# Tuning a helical minibinder against a DUF5675 protein

An arginine on a loop is the landmark of this site on the target, a DUF5675 family protein from Flavobacteriaceae. Nearby strands offer a mix of hydrophobic and polar side chains, including more arginines. All structures and binding outcomes here are computed predictions, not laboratory measurements.

Target sequence: MKKNCPEVRMHRYNQDRNQTLSSAVIINPIRQLVYSSVMLERGWRNNENRVSCLPIGIYPLVLEYSPAFKMDLWEIKESGHRSECKFHAANFWKQLNGCVAPGRRPRDLDNDGYLDVTDSKKTLADFHKALSGYTEAVLVITGEPGIN

Starting 71-residue binder: DEKKEKLFDILTDFLLEKLDIVYFKEGNKGPRKAVIKKLKELVEELEKNGWIPKEVHKEYEKLIKEGEKLN

Computed backbone of the complex, before any changes:
Amino acid sequence: MKKNCPEVRMHRYNQDRNQTLSSAVIINPIRQLVYSSVMLERGWRNNENRVSCLPIGIYPLVLEYSPAFKMDLWEIKESGHRSECKFHAANFWKQLNGCVAPGRRPRDLDNDGYLDVTDSKKTLADFHKALSGYTEAVLVITGEPGIN
Amino acid sequence: DEKKEKLFDILTDFLLEKLDIVYFKEGNKGPRKAVIKKLKELVEELEKNGWIPKEVHKEYEKLIKEGEKLN
């Protein structure tokens, strides 16, 4: 798989009505596992824009400038009717409107009964570092853990 | 070689599919101890073959050690 893009693989292991948690890794084009984290998403809401996590599947990732965040962010492309699904920092599930937040550990940070993630800002920096030198990647989302 | 590529895929798939056990605190949830042992062996195999950087290896060791303490 030489000269291919890096792969971001997310495997969903926990999901309820409000949040989804995945184990995630990045594999570079020379088959090295260069990153690991948890990923936080919203729960499944019938793929509705801005309120649902994305369907399982394979998506292009592209590094694009985000005026809202004033930085380059990895955007998930070819998502059909969905708009602006990106990887960005967020510790709490409520802060995600169809985006994905990397984090270190699952934790119910605000005691609302739904898991969040810790250290998202630092983990996002690690995510960007692992993809350094690339502007394109592939996202693979797997796992159907069922709704709790 | 093709055999090494298959081994890498098997190890990474197992890692992705089973790593959640280190986050999940459950008393009588089946073979937790055995899965953690296999995760340790898997991470060492990835490192032995040069498939995981030292920094990522250290994060997995830390994660697995913390997961062992959940009861």
């Amino acid at each position: 798989m030489k000269k291919n893009c890096p792969e971001v693989r997310m495997h969903r292991y926990n999901q309820d009505r409000n949040q989804t948690l995945s184990s995630a890794v990045i594999i570079n084009p020379i088959r090295q596992l260069v990153y690991s984290s948890v990923m936080l998403e919203r729960g499944w809401r019938n793929n509705e824009n801005r309120v649902s996590c994305l369907p399982i599947g394979i998506y292009p990732l592209v590094l694009e400038y985000s005026p809202a965040f004033k930085m380059d962010l990895w955007e998930i492309k070819e998502s059909g009717h969905r708009s602006e699904c990106k990887f960005h920092a967020a510790n709490f599930w409520k802060q995600l409107n169809g985006c994905v937040a990397p984090g270190r550990r699952p934790r119910d940070l605000d005691n609302d009964g739904y898991l969040d993630v810790t250290d998202s800002k630092k983990t996002l920096a690690d995510f960007h570092k692992a993809l350094s030198g690339y502007t394109e990647a592939v996202l693979v989302i797997t796992g159907e853990p069922g709704i709790n | 070689d093709e055999k090494k590529e298959k081994l890498f895929d098997i190890l990474t798939d197992f890692l992705l599919e089973k790593l959640d056990i280190v986050y999940f605190k459950e008393g009588n949830k089946g073979p937790r101890k055995a899965v953690i042992k296999k995760l340790k062996e898997l991470v060492e195999e990835l490192e032995k073959n040069g498939w995981i950087p030292k920094e990522v290896h250290k994060e997995y060791e830390k994660l697995i050690k913390e997961g062992e303490k959940l009861n």

At the start, the binder's first helix runs from that landmark, Arg31, across target Ile27 and Val25 to Tyr13. Binder Trp51 makes a backbone hydrogen bond with target Leu33, and the third helix meets target Val34, Ser36 and Arg105.

## Round 1: Positions 17 and 66

Mutating glutamate 17 to lysine and glutamate 66 to aspartate is predicted to stabilize the complex. Lys17 rests against target His11 as the glutamate did, and the shorter Asp66 keeps the salt bridge to target Arg105. Elsewhere, binder Thr12 and Tyr23 gain contact with target Ile27 and Tyr13 respectively, while binder Asp13 loses its bridge to target Arg9. The contacts single out neither mutation, and both enter the working design.

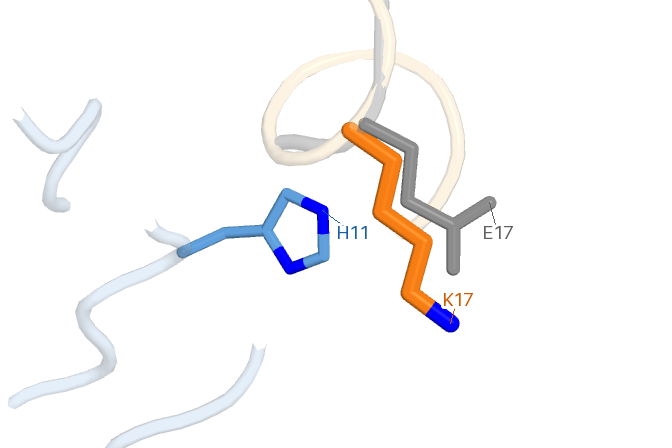
Glutamate 17 to lysine beside target His11, with the old side chain gray, the new one orange and the target blue. Only one of the repeated predictions is pictured each time, with dashes for its possible hydrogen bonds; the text counts only contacts that most of the models share.

## Round 2: Positions 9, 16 and 60

With aspartate 9 to leucine, leucine 16 to aspartate and tyrosine 60 to phenylalanine, predicted affinity is far lower. No reliable binding mode emerges, so the set is dropped. Leu16 sat against target Arg9, His11, Ser23, Ala24 and Val25, where burying a charge is probably costly. The other mutations remove the carboxylate that paired with target Arg31 and the hydroxyl available to target Ser36.

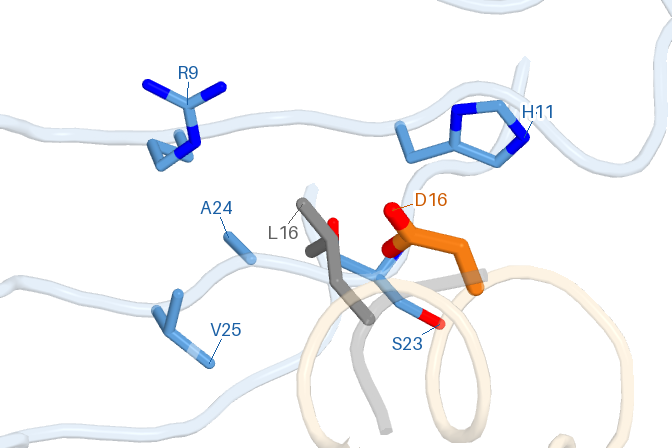
Leucine 16 to aspartate among target Arg9, His11, Ser23, Ala24 and Val25.

## Round 3: Positions 24 and 66

Changing phenylalanine 24 to methionine and aspartate 66 to glutamate is predicted to be very harmful. The binder's placement becomes uncertain, and neither is kept. The contacts explain little: Phe24 had no consistent partner, and glutamate at 66 already paired with target Arg105 in the starting design.

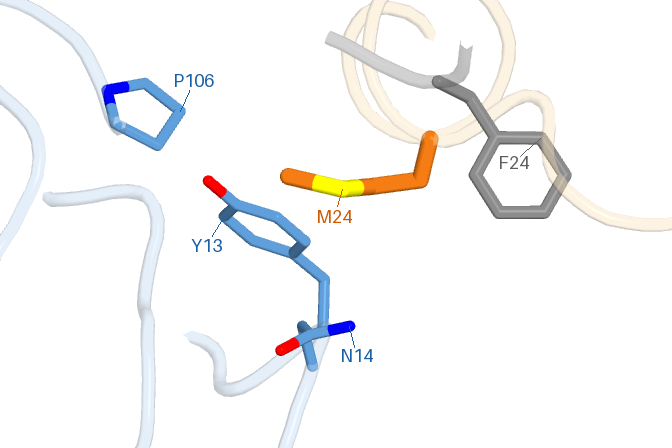
Phenylalanine 24 to methionine, overlaid on the earlier pose near target Tyr13, Asn14 and Pro106.

## Round 4: Positions 8, 12 and 16

Together, phenylalanine 8 to tryptophan, threonine 12 to alanine and leucine 16 to glutamine are predicted to destabilize the complex severely. The variant has no dependable pose and is set aside. Phe8 and Thr12 both touched target Ile27, and Leu16 covered the patch around target Val25. A bulkier ring, a smaller neighbor and a polar amide could each spoil that fit.

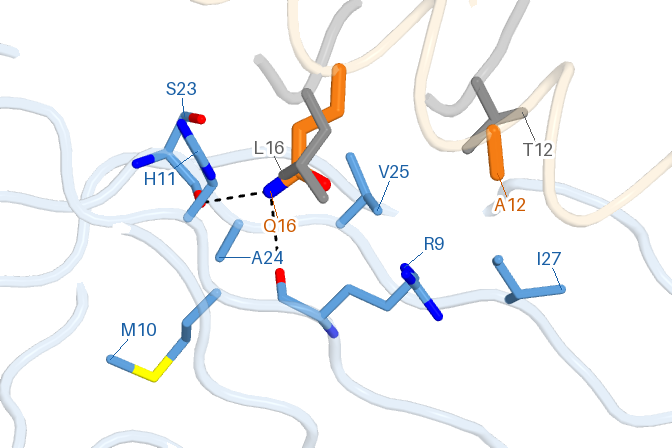
Leucine 16 to glutamine and threonine 12 to alanine, with target residues including Arg9, His11, Val25 and Ile27.

## Round 5: Positions 8 and 17

Phenylalanine 8 to leucine plus lysine 17 to methionine gives much lower predicted affinity. The binder docks differently: position 8 leaves target Ile27, Arg31, Gln32 and Leu33 for Pro106, and position 17 loses target His11. Leucine may be too small to stand in for the ring, though Met17 could share the blame. The working design stays put.

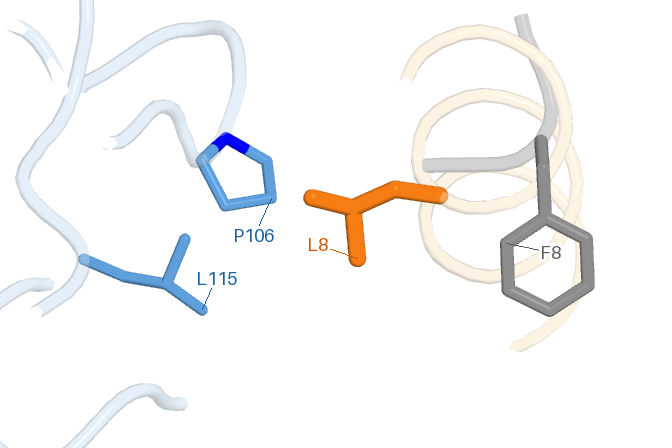
Phenylalanine 8 to leucine near target Pro106 and Leu115, with the old binder overlaid on the new pose.

## Round 6: Positions 8, 16 and 66

The combination of phenylalanine 8 to histidine, leucine 16 to alanine and aspartate 66 to asparagine is predicted to be highly harmful. It cannot be placed with confidence and is discarded. Plausibly, His8 and Ala16 offer too little hydrophobic surface to target Ile27 and Val25, while neutral Asn66 cannot form a salt bridge with target Arg105.

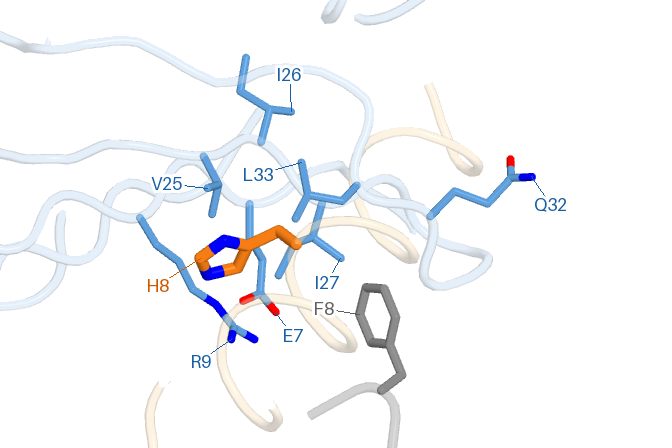
Phenylalanine 8 to histidine, superimposed on the earlier pose near target residues including Val25, Ile27, Gln32 and Leu33.

## Round 7: Positions 23 and 50

After tyrosine 23 to valine and glycine 50 to threonine, predicted affinity is sharply lower. No convincing pose remains, and both are rejected. Valine probably lacks the reach of the ring that met target Tyr13, Val38 and Pro106. Gly50 only grazed target Gln32, but a branched residue might strain its loop.

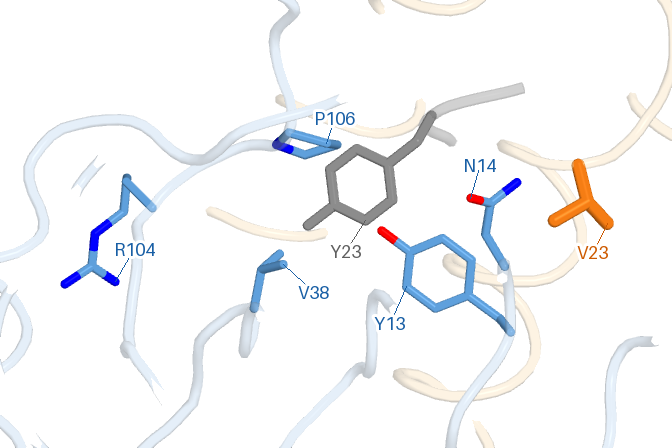
Tyrosine 23 to valine, laid over the earlier pose near target Tyr13, Val38, Arg104 and Pro106.

## Round 8: Positions 17 and 66

Mutating lysine 17 to tyrosine and aspartate 66 to asparagine is predicted to destabilize the complex greatly. The docking is unreliable, so the working design stands. A rigid ring may fit beside target His11 less well than flexible lysine, and Asn66 again removes the charge facing target Arg105.

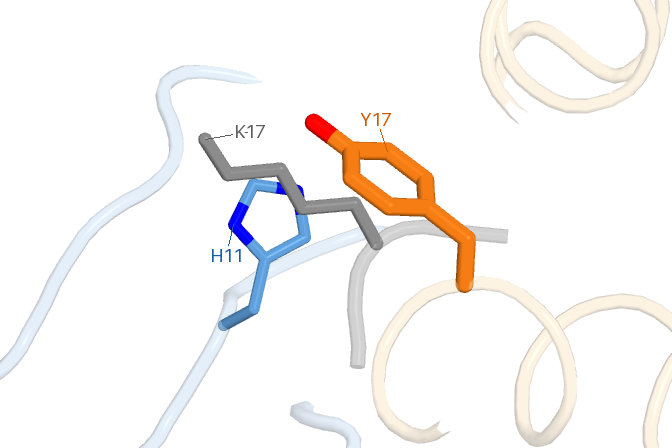
Lysine 17 to tyrosine next to target His11.

## Round 9: Positions 60 and 66

Tyrosine 60 to phenylalanine with aspartate 66 to serine is predicted to be very harmful. The binder finds no trustworthy position, and neither mutation is retained. Tyr60 hydrogen-bonded to target Ser36 and Asp66 paired with target Arg105, so the third helix likely depends on at least one of these polar links.

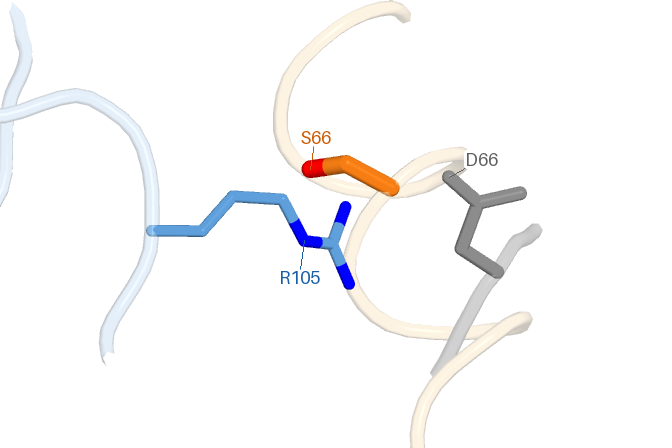
Aspartate 66 to serine, overlaid on the earlier pose beside target Arg105.

## Round 10: Positions 10, 12 and 55

With isoleucine 10 to arginine, threonine 12 to valine and glutamate 55 to histidine, predicted affinity is higher. Val12 keeps the contact with target Ile27 while replacing a hydroxyl with a methyl, which should suit that hydrophobic partner. His55 newly brushes target Val34, position 10 still has no regular contact, and binder Tyr23 now reaches target Arg105. Valine is a tempting explanation, but it is not tested alone. All three join the working design.

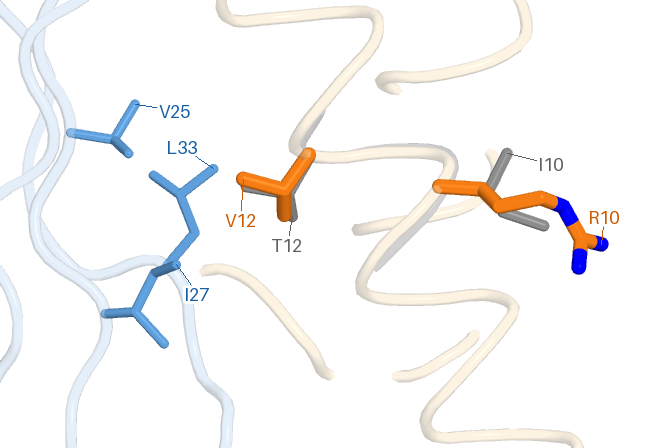
Threonine 12 to valine and isoleucine 10 to arginine, with target Val25, Ile27 and Leu33.

## Round 11: Positions 15 and 60

Changing leucine 15 to histidine and tyrosine 60 to histidine is predicted to destabilize the complex strongly. His15 lies against target Val25 and Leu33, where leucine only skimmed Leu33. However, His60 loses tyrosine's hold on target Leu33 and Ser36, including the hydrogen bond. Binder Tyr23 also leaves target Val38 and Pro106, and binder Phe24 leaves target Tyr13. The losses apparently outweigh the gains, and the pair is dropped.

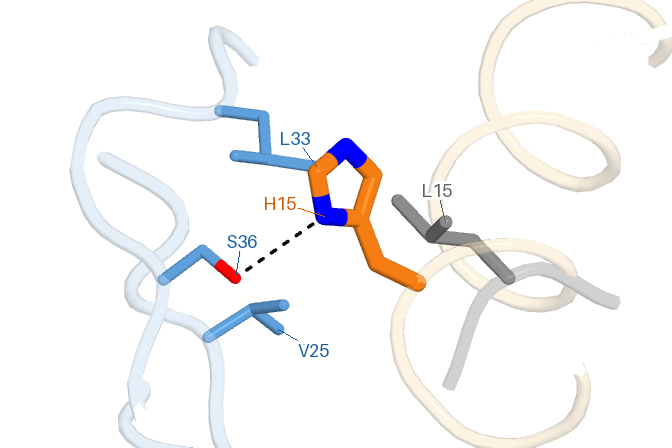
Leucine 15 to histidine near target Val25, Leu33 and Ser36.

## Round 12: Positions 8, 22 and 52

Phenylalanine 8 to asparagine, valine 22 to alanine and isoleucine 52 to valine leave predicted affinity far lower. The binding mode is unresolved, and none is kept. Small, polar Asn8 probably cannot replace the ring against target Ile27, Arg31 and Gln32. Trimming Ile52 may also loosen its contact with target Leu33, whereas Val22 had no steady partner.

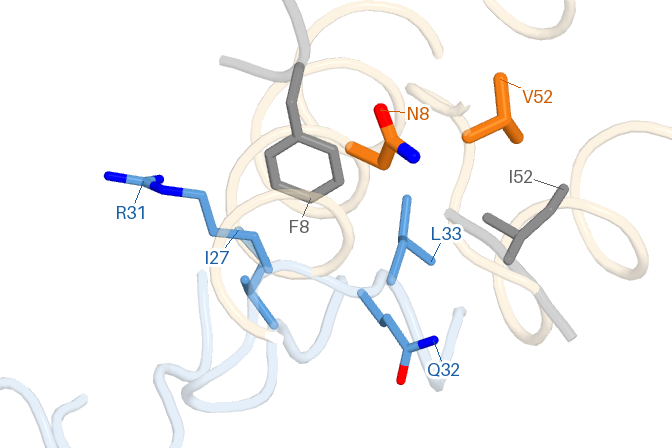
Phenylalanine 8 to asparagine and isoleucine 52 to valine, superimposed on the earlier pose with target Ile27, Arg31, Gln32 and Leu33.

## Round 13: Positions 9, 19 and 20

The set of aspartate 9 to glutamate, leucine 19 to threonine and aspartate 20 to asparagine is predicted to be helpful. Position 9 moves its salt bridge from target Arg31 to Arg9, perhaps thanks to the longer side chain. Asn20 stays against target Tyr13, and Thr19 gives up a faint touch on target Ser23. Binder Trp51 gains packing against target Arg31 as binder Glu5 loses it, and binder Ile52 leaves target Leu33. The credit cannot be divided, and all three carry forward.

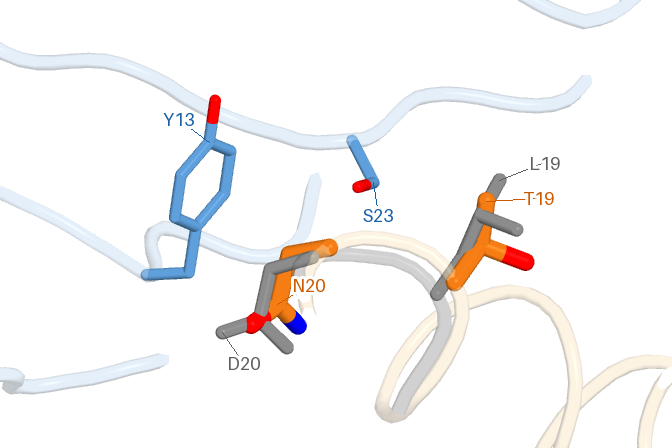
Aspartate 20 to asparagine and leucine 19 to threonine beside target Tyr13 and Ser23.

## Round 14: Positions 5, 15 and 63

With glutamate 5 to methionine, leucine 15 to valine and leucine 63 to phenylalanine, predicted affinity is much lower. Met5 touches target Arg31 but forfeits the salt bridge. Position 63 and binder Asp66 both lose target Arg105, and binder Tyr23 slips off target Val38 and Pro106. New contacts, such as firmer packing of Val15 against target Leu33, seem too little to compensate. The working design is unchanged.

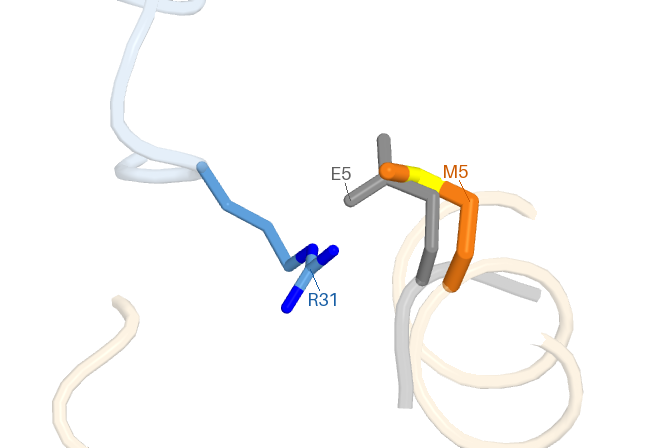
Glutamate 5 to methionine beside target Arg31.

## Round 15: Positions 51 and 59

Mutating tryptophan 51 to phenylalanine and glutamate 59 to asparagine is predicted to be very harmful. Phe51 keeps the backbone hydrogen bond to target Leu33, but its smaller ring no longer rests on target Arg31. Asn59 loses the salt bridge to target Arg104, and binder Tyr60 its hydrogen bond to target Ser36. Binder Glu9 gains a bridge to Arg31, seemingly not enough, and the pair is discarded.

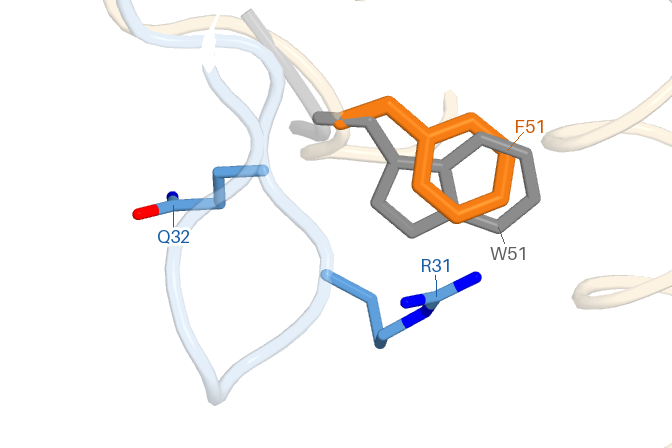
Tryptophan 51 to phenylalanine near target Arg31 and Gln32.

## Round 16: Positions 17 and 46

Lysine 17 to isoleucine with leucine 46 to methionine is predicted to destabilize the complex severely. No credible pose results, and neither is adopted. Branched isoleucine may sit poorly against target His11. Leu46 scarcely reached target Leu33, so any effect there might come through the binder's own fold.

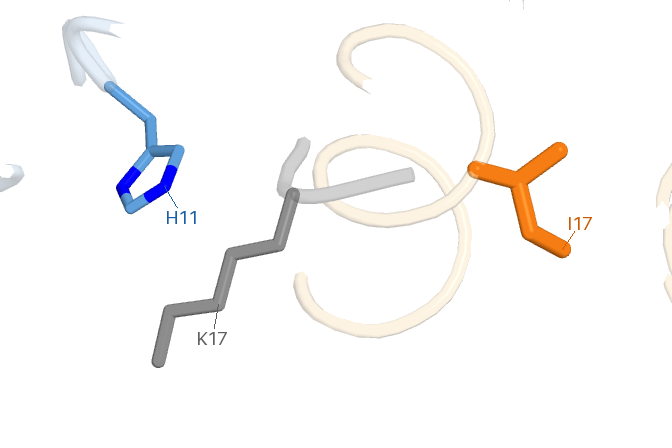
Lysine 17 to isoleucine, overlaid on the earlier pose beside target His11.

## What this target wants

The best design is the one from round 13, which also carries the mutations of rounds 1 and 10. Its pose is confidently modelled, and its predicted affinity is far higher than at the start.

Final binder: DEKKEKLFERLVDFLLKKTNIVYFKEGNKGPRKAVIKKLKELVEELEKNGWIPKHVHKEYEKLIKDGEKLN

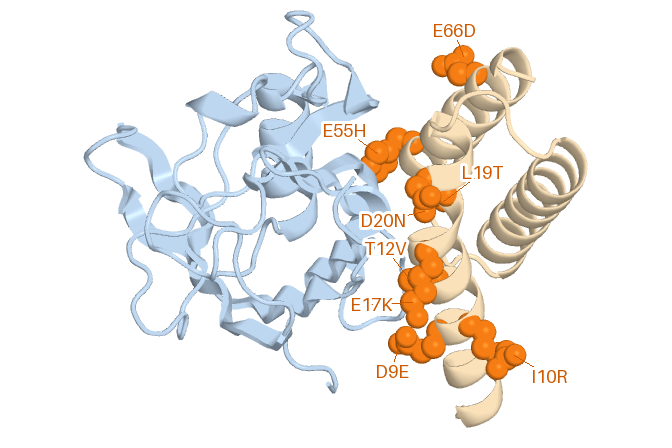
The final complex, with the target pale blue, the binder pale orange and side chains that differ from the start as orange spheres.

Mutations always came in groups, so preferences at single positions are inferences. The predictions favor a hydrophobic stripe on the binder's first helix: Phe8 and Val12 against target Ile27, Leu16 over target Ser23 to Val25, and the Tyr23 ring reaching target Val38, Arg105 and Pro106. Binder Lys17 and Asn20 suit target His11 and Tyr13. Further along, the predictions favor binder Trp51 against target Arg31 with its backbone bonded to Leu33, binder Pro53 and Val56 on target Val34, and binder Tyr60 hydrogen-bonded to target Ser36.

They also favor acidic partners for the target's arginines: binder Glu5 for Arg31, Glu9 for Arg9, Glu59 for Arg104 and Asp66 for Arg105. The changes to avoid, going by these predictions, are replacing Phe8, shrinking the other interface aromatics, making position 16 small or polar, putting a hydrophobic residue at 17, and neutralizing the acids that face those arginines.